User: What is the target, and where does the binder sit on it?

Target sequence: MEIDGEEMRSVAMIRTKHWNNAYSVMRTANGLGFDYVYLVDLGMGKPPRMNRKKIDLGRRPHDMFQLLTMERFMEEVVPSYNVVSMELTEEAQELVEFEWPENPLIVVGPENGDIPDNILGVGQQVKVSMRDVVNCFNVACAASIAMWDYSSKVKK

Starting binder sequence: SLNEVEENIVYLVMASDENGEEFGVYSYHYTQLEAKEVVEEIMEKGTKNTSQFILKIDFGKNKEKDKKKFNDFIKDLKEDLEEQ

In silico complex, binder last:
Amino acid sequence: MEIDGEEMRSVAMIRTKHWNNAYSVMRTANGLGFDYVYLVDLGMGKPPRMNRKKIDLGRRPHDMFQLLTMERFMEEVVPSYNVVSMELTEEAQELVEFEWPENPLIVVGPENGDIPDNILGVGQQVKVSMRDVVNCFNVACAASIAMWDYSSKVKK
Amino acid sequence: SLNEVEENIVYLVMASDENGEEFGVYSYHYTQLEAKEVVEEIMEKGTKNTSQFILKIDFGKNKEKDKKKFNDFIKDLKEDLEEQ
Repeated sequence: MEIDGEEMRSVAMIRTKHWNNAYSVMRTANGLGFDYVYLVDLGMGKPPRMNRKKIDLGRRPHDMFQLLTMERFMEEVVPSYNVVSMELTEEAQELVEFEWPENPLIVVGPENGDIPDNILGVGQQVKVSMRDVVNCFNVACAASIAMWDYSSKVKK
Repeated sequence: SLNEVEENIVYLVMASDENGEEFGVYSYHYTQLEAKEVVEEIMEKGTKNTSQFILKIDFGKNKEKDKKKFNDFIKDLKEDLEEQ
């Protein structure tokens, strides 16, 4: 992976369980100008089958999406970024006050689990405080909020 | 190179329906170049609001374990695409 000389911004989804969440993040990342979406240590089954009668050949190429093992992710991806994990920990900073590093990699965990400690121990942690009526945001929503926050704070 | 075949790596061309509500595998390829060529062909022929993207799947470098996962994945994918 080559990121020397240019600032990169990307998203990693750890052990995402539902393809719809991964797809939502891919669309949002592309629309907000993020460079890559990494699907790490995938817990989902095979990709959905498309009913070819419903395929209406479309308009926008994307080549920013990669599915890889945790081993490859930690060895070949993580060192190139400043990791920013979305997690509701006491160590996490409030996103609204967060100052984004260069070359951020936004990390979100699985739908019903935590980001592994080997990732949380690298970089910084951020959270979005919620009213008591919700346990947590859907993982794709959390990633989208972080991406929008980055886009709104960092000059293009 | 975009035309390089890499061990235990496959590139999926993914496509959505006209509303972007359903998506799935359109085709698979062993080089990035082949996948990009398919996406470009789809774009030239496309007339509606669908999306396509390339998903690179890297099954890892552990020869036996990762190769088995890769081979099983490809087998299932071939069967699914042939059924369509």

Model: The target is a SpoU-type tRNA/rRNA methyltransferase domain-containing protein from a marine sediment metagenome. Its site combines a strand from Phe65 to Leu68, helix residues Trp19 and Tyr23, and a long loop rich in lysine and arginine. The 84-residue minibinder pairs its third strand with that target strand. All structures and outcomes here are computed predictions, not measurements.

User: Call the best design so far the template. I'm worried the binder mutation p.Phe23Ile might wreck binding. Should I be?

Model: No, it is predicted to enhance it. On the binder's second strand, Phe23 lies against target Trp19, Tyr23 and Pro48. Ile23 instead touches target Arg52 and Ile55 and forms a backbone hydrogen bond with Met50. Isoleucine favors an extended backbone, which may help this pairing. This design becomes the template.

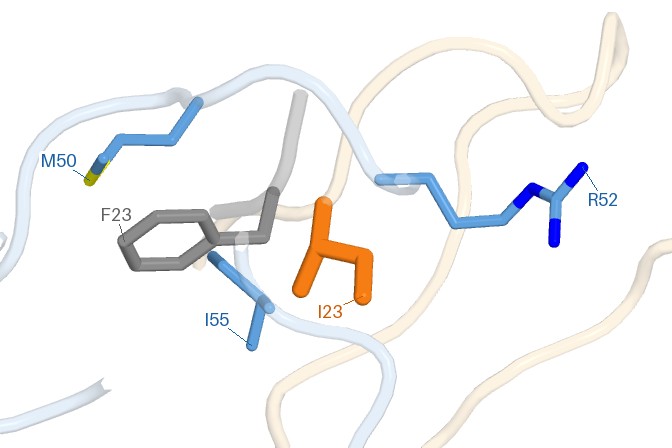
The p.Phe23Ile mutation, with the old side chain in gray, the new in orange, and target Met50, Arg52 and Ile55 in blue. The close-ups each come from a single predicted structure, whose polar contacts are dashed; some don't hold up in repeat predictions, and the text doesn't count them.

User: Say whether p.Ile54Asp raises binding.

Model: It doesn't; predicted binding falls sharply. Ile54, on the binder's third strand, rests against target His62, while the aspartate design cannot be placed reliably. Losing a nonpolar, strand-favoring side chain may undermine the pairing strand.

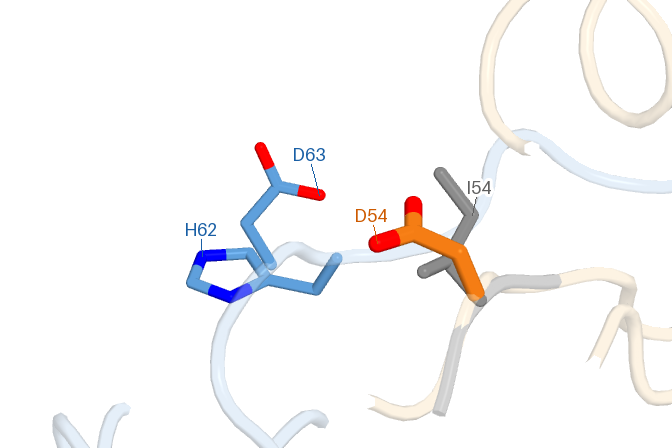
The p.Ile54Asp mutation with target His62 and Asp63.

User: Would p.Ile54Lys strengthen how the binder grips the target?

Model: No, it greatly weakens the modelled grip. Again the isoleucine touching target His62 is gone, and no dependable arrangement emerges. Since both charges fail, this position probably needs nonpolar packing or a branched shape.

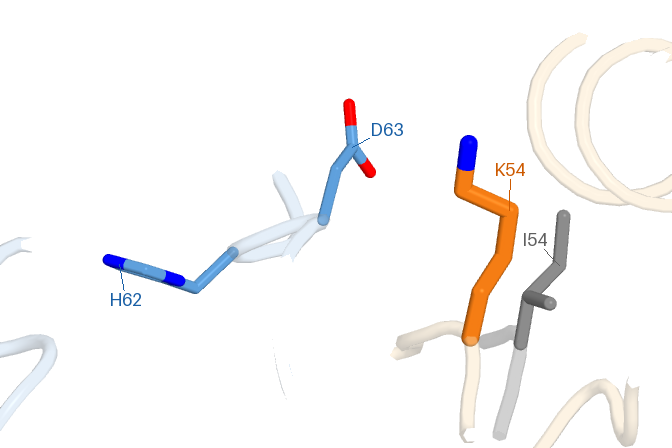
The p.Ile54Lys mutation with target His62 and Asp63.

User: If the p.Asp80His design were made, would it lose grip?

Model: Yes, its grip is expected to loosen. Asp80, on the binder's third helix, forms a salt bridge with target Lys46; histidine leans on Arg49 instead. New contacts appear elsewhere, but a negative charge seems better suited to this basic loop.

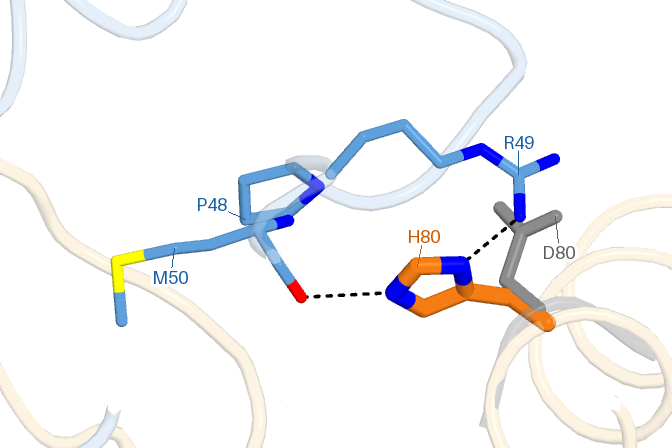
The p.Asp80His mutation with target Pro48, Arg49 and Met50.

User: Should I worry about combining p.Glu21Trp and p.Leu55Tyr?

Model: Yes, binding is predicted to worsen greatly. In the template, binder loop residue Glu21 pairs its backbone with target Arg52, and third-strand Leu55 nestles against target Trp19 and Phe65. The new design has no reliable placement. Tyrosine may crowd that nonpolar patch, but either mutation could be responsible.

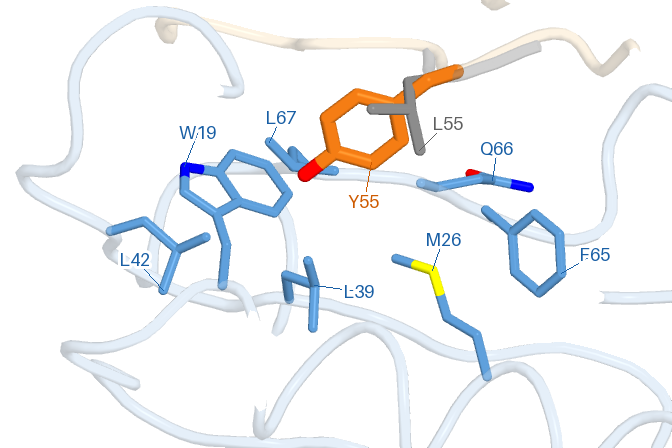
The p.Leu55Tyr mutation, overlaid on the template's pose, with target residues including Trp19, Phe65 and Leu67.

User: Tell me whether p.Glu22Leu with p.Phe73Gln raises binding.

Model: It doesn't; the pair lowers predicted binding. Binder loop residue Glu22 makes a salt bridge with target Arg49 and touches Met50, while third-helix Phe73 lies against target Lys46. Both replacements only graze the target loop, so either loss could matter.

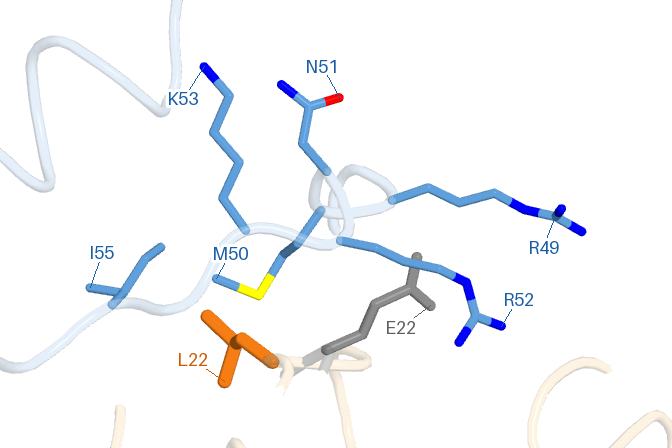
The p.Glu22Leu mutation with target residues including Arg49, Met50 and Arg52.

User: Would p.Phe73Tyr strengthen the grip?

Model: Yes, it strengthens computed binding and gives the new template. Tyrosine keeps an aromatic ring against target Lys46, and the binder shifts position. With the same partner before and after, the contacts don't explain the gain.

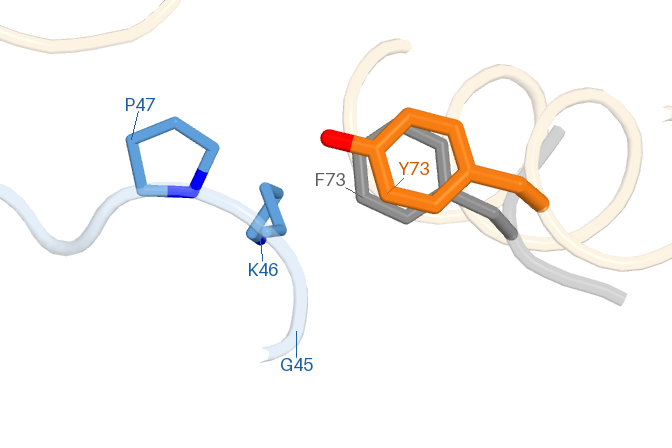
The p.Phe73Tyr mutation with target Gly45, Lys46 and Pro47.

User: If p.Asn49Lys were introduced, would the binder lose grip?

Model: Yes, the predicted grip loosens. The backbone of binder loop residue Asn49 hydrogen-bonds to target Arg52, whereas lysine finds no lasting partner. Extra positive charge may be unwelcome near such a basic loop.

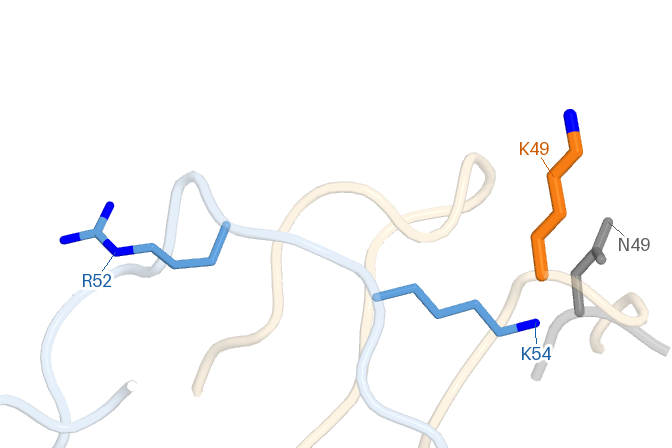
The p.Asn49Lys mutation with target Arg52 and Lys54.

User: I'm worried p.Gly60Thr might damage binding. Should I be?

Model: Yes, binding is predicted to be much worse. Gly60, in the loop after the binder's third strand, only brushes target Thr69 and Arg72. Threonine adds a hydrogen bond to Arg72, so the contacts don't account for the drop. The loop may need a backbone shape that glycine adopts more easily.

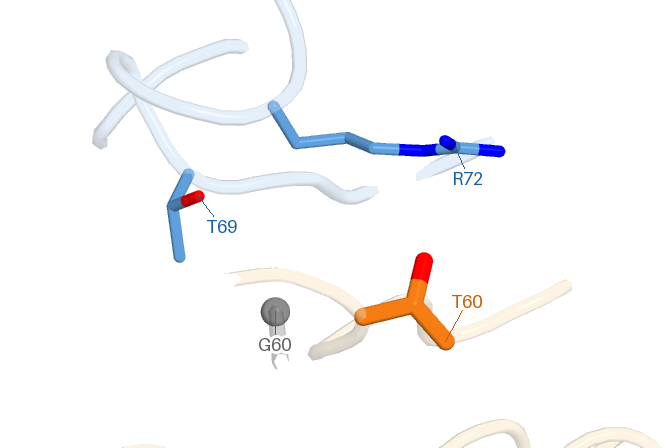
The p.Gly60Thr mutation with target Thr69 and Arg72.

User: Say whether p.Phe70Met with p.Tyr73Phe raises binding.

Model: It does in the prediction, and this design becomes the template. Both sit on the binder's third helix, where position 70 has no consistent target contact before or after. The restored Phe73 covers target Met44 and Gly45 as well as Lys46, and binder Lys61 trades an unfavorable approach to target Arg72 for a salt bridge with Glu75. Met70 might adjust how the helix settles, but neither mutation can be credited alone.

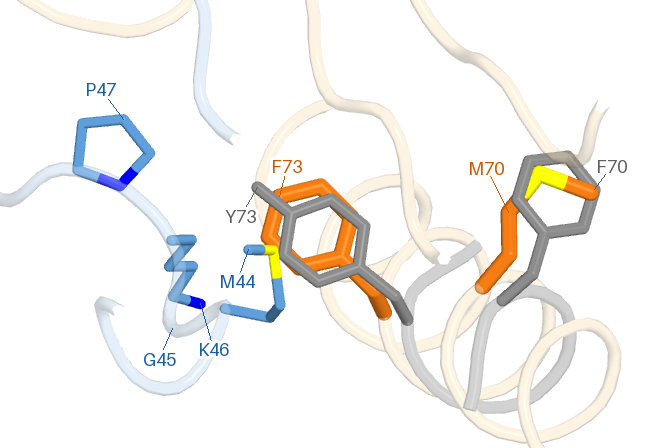
The p.Tyr73Phe and p.Phe70Met mutations with target Met44, Gly45, Lys46 and Pro47.

User: Would p.Ser51Asp plus p.Ile57Val give a stronger grip?

Model: No, the modelled grip is far weaker. Binder loop residue 51 leaves target Lys54 to touch His62 and hydrogen-bond with Tyr23, while third-strand residue 57 still meets target Leu67. The binder shifts, and its Glu21 and Ile23 lose their backbone bonds to target Arg52 and Met50. That may be the cost, though this design can't separate the two mutations.

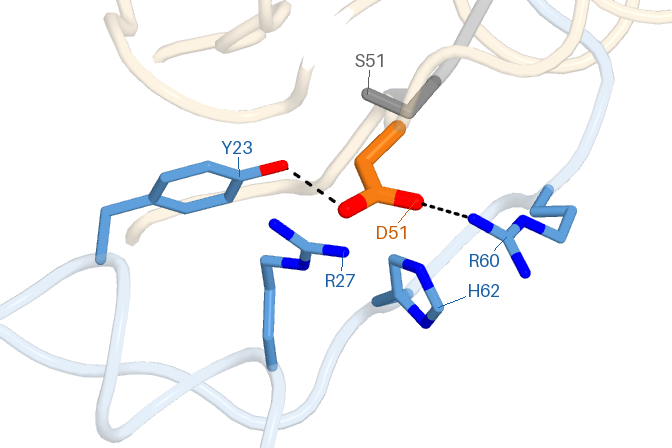
The p.Ser51Asp mutation with target Tyr23, Arg27, Arg60 and His62.

User: If p.Ser51Asp were made alone, would the binder lose grip?

Model: No, its predicted grip stays about the same, and the template keeps serine. Aspartate swaps the contact with target Lys54 for a salt bridge with Arg52, perhaps offset by repulsion from target Asp56. The previous drop therefore seems to need the valine, alone or in combination.

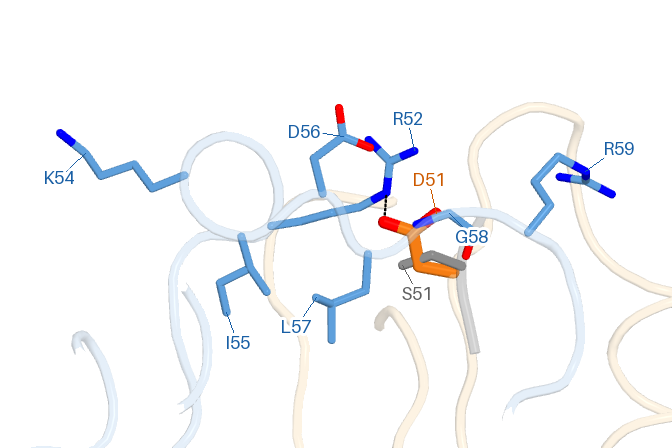
The p.Ser51Asp mutation with target residues including Arg52, Lys54 and Asp56.

User: Should I worry about p.Asn49Lys on the present template?

Model: Yes, binding is predicted to worsen severely. Here neither asparagine nor lysine holds a stable target contact, yet the binder moves. Direct contacts offer no explanation; altered loop shape or longer-range repulsion could fit both lysine designs.

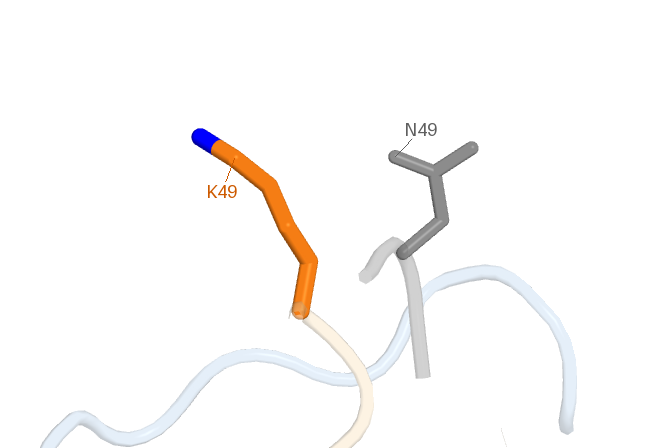
The p.Asn49Lys mutation, with no target residue close enough to be drawn.

User: Tell me whether p.Phe73Leu raises binding.

Model: It doesn't; computed binding drops steeply. Phenylalanine spans target Met44, Gly45 and Lys46, whereas leucine reaches only Lys46 and the binder repositions. A broad, flat ring probably fits this stretch better than a branched chain, consistent with tyrosine also working.

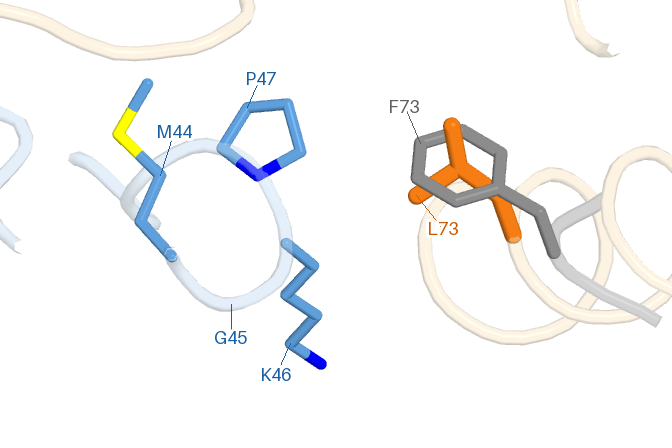
The p.Phe73Leu mutation with target Met44, Gly45, Lys46 and Pro47.

User: Would p.Phe53Tyr strengthen the binder's hold?

Model: No, it greatly weakens the predicted hold. Phe53, on the binder's third strand, sits among target Tyr23, Ile55, Leu57 and Phe65. Tyrosine touches Met26 instead, and the binder shifts, losing backbone bonds to target Met50 and Arg52. The added hydroxyl is probably hard to accommodate in this largely nonpolar pocket.

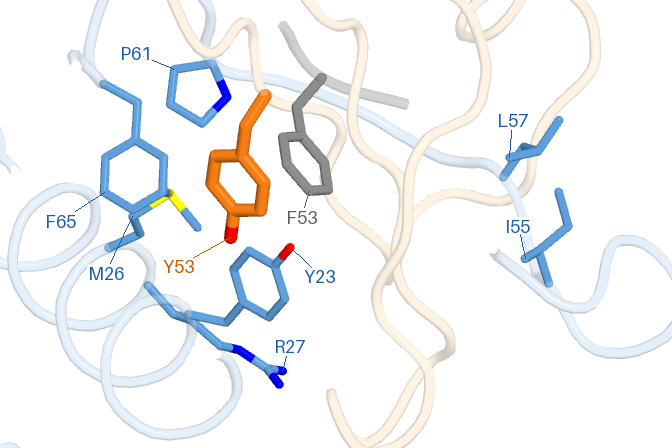
The p.Phe53Tyr mutation with target residues including Tyr23, Met26, Ile55, Leu57 and Phe65.

User: If the p.Lys36Arg design were made, would it lose grip?

Model: No, its grip is expected to stay roughly level. Lys36, on the binder's second helix, rests against target His62. Arginine keeps the charge and the contact, adding a hydrogen bond to His62 without clear benefit. The template retains lysine.

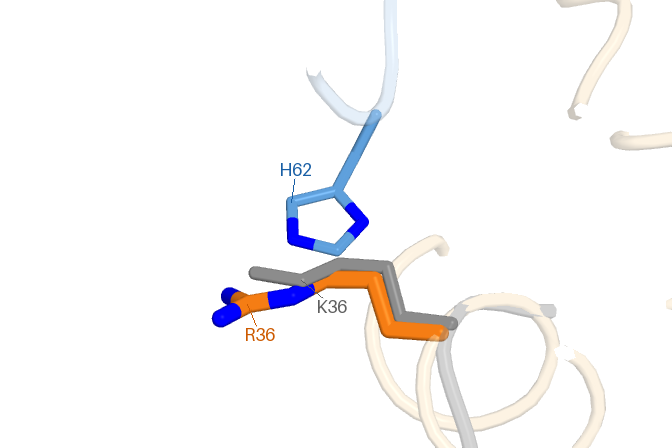
The p.Lys36Arg mutation with target His62.

User: I'm worried p.Gln52Phe with p.Phe53Tyr might wreck binding. Should I be?

Model: Yes, predicted binding is far worse. On the binder's third strand, Phe52 presses against target Ile55 and Leu57, which glutamine only skims. Tyr53 hydrogen-bonds to target Tyr23 but gives up Ile55, Leu57 and Phe65. The binder shifts, and its Leu55 loses target Leu67. The extra ring evidently fails to rescue the tyrosine.

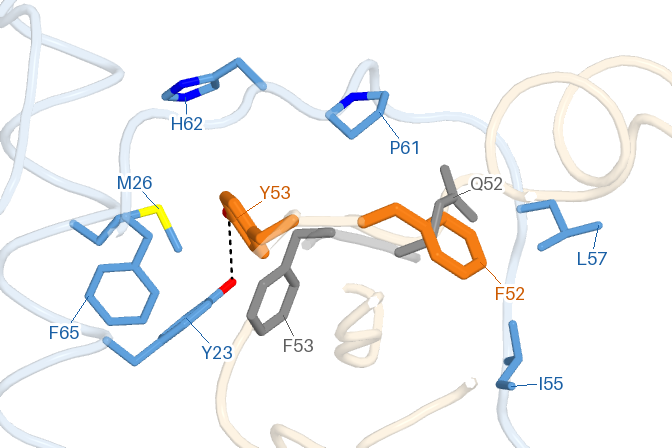
The p.Gln52Phe and p.Phe53Tyr mutations with target residues including Tyr23, Ile55, Leu57 and Phe65.

User: Say whether p.Ile57Val with p.Asp66Gly raises binding.

Model: It doesn't; it lowers modelled binding. Binder residue 57 still touches target Leu67, and third-helix residue 66 has no persistent target contact either way. Valine may pack less fully, or glycine may destabilize the helix. Both designs containing Val57 fare worse, but neither isolates it.

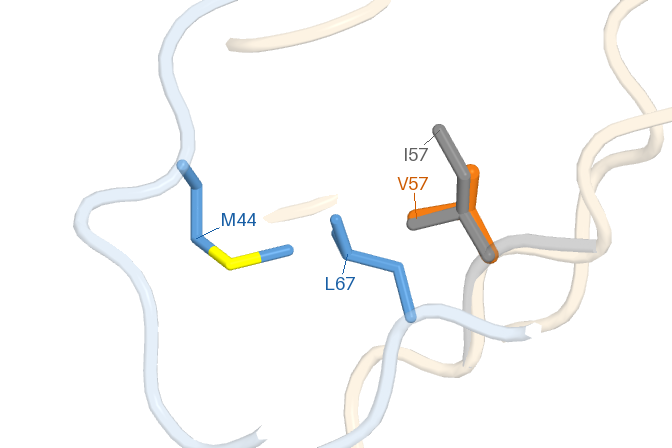
The p.Ile57Val mutation with target Met44 and Leu67.

User: Which design is best overall?

Model: The one carrying p.Phe23Ile and p.Phe70Met, with position 73 back at its original phenylalanine. It is predicted to bind far better than the start, and its interface is modelled with confidence.

Final binder sequence: SLNEVEENIVYLVMASDENGEEIGVYSYHYTQLEAKEVVEEIMEKGTKNTSQFILKIDFGKNKEKDKKKMNDFIKDLKEDLEEQ

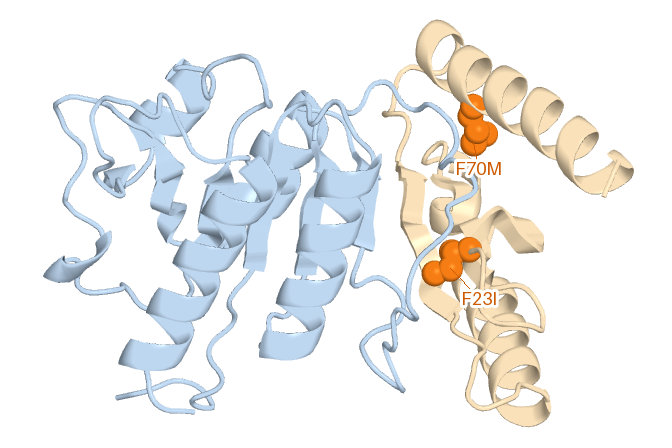
The whole final complex, with the target in pale blue, the binder in pale orange, and the side chains changed by p.Phe23Ile and p.Phe70Met as orange spheres.

User: What does this target want from a binder?

Model: The predictions favor a third strand that pairs with target Phe65 and Leu67 through the backbones of binder Lys56 and Asp58. Nonpolar binder side chains support it: Phe53 in the pocket by target Tyr23, Ile54 against target His62, Leu55 by target Trp19, and Ile57 on target Leu67.

Along the target's basic loop, they favor backbone pairing through binder Glu21 and Ile23, and an aromatic ring at binder position 73, accompanied by Met70 in the best design. Complementary charges complete the interface, with binder Glu22, Asp80, Asp58 and Lys61 meeting target Arg49, Lys46, Arg72 and Glu75, respectively.

On the binder, the predictions disfavor a charge at 54, tyrosine at 53, lysine at 49, leucine at 73, histidine at 80 and threonine in place of Gly60. An extra hydrogen bond or salt bridge is no guarantee of better predicted binding, especially when the backbone pairing is lost along the way.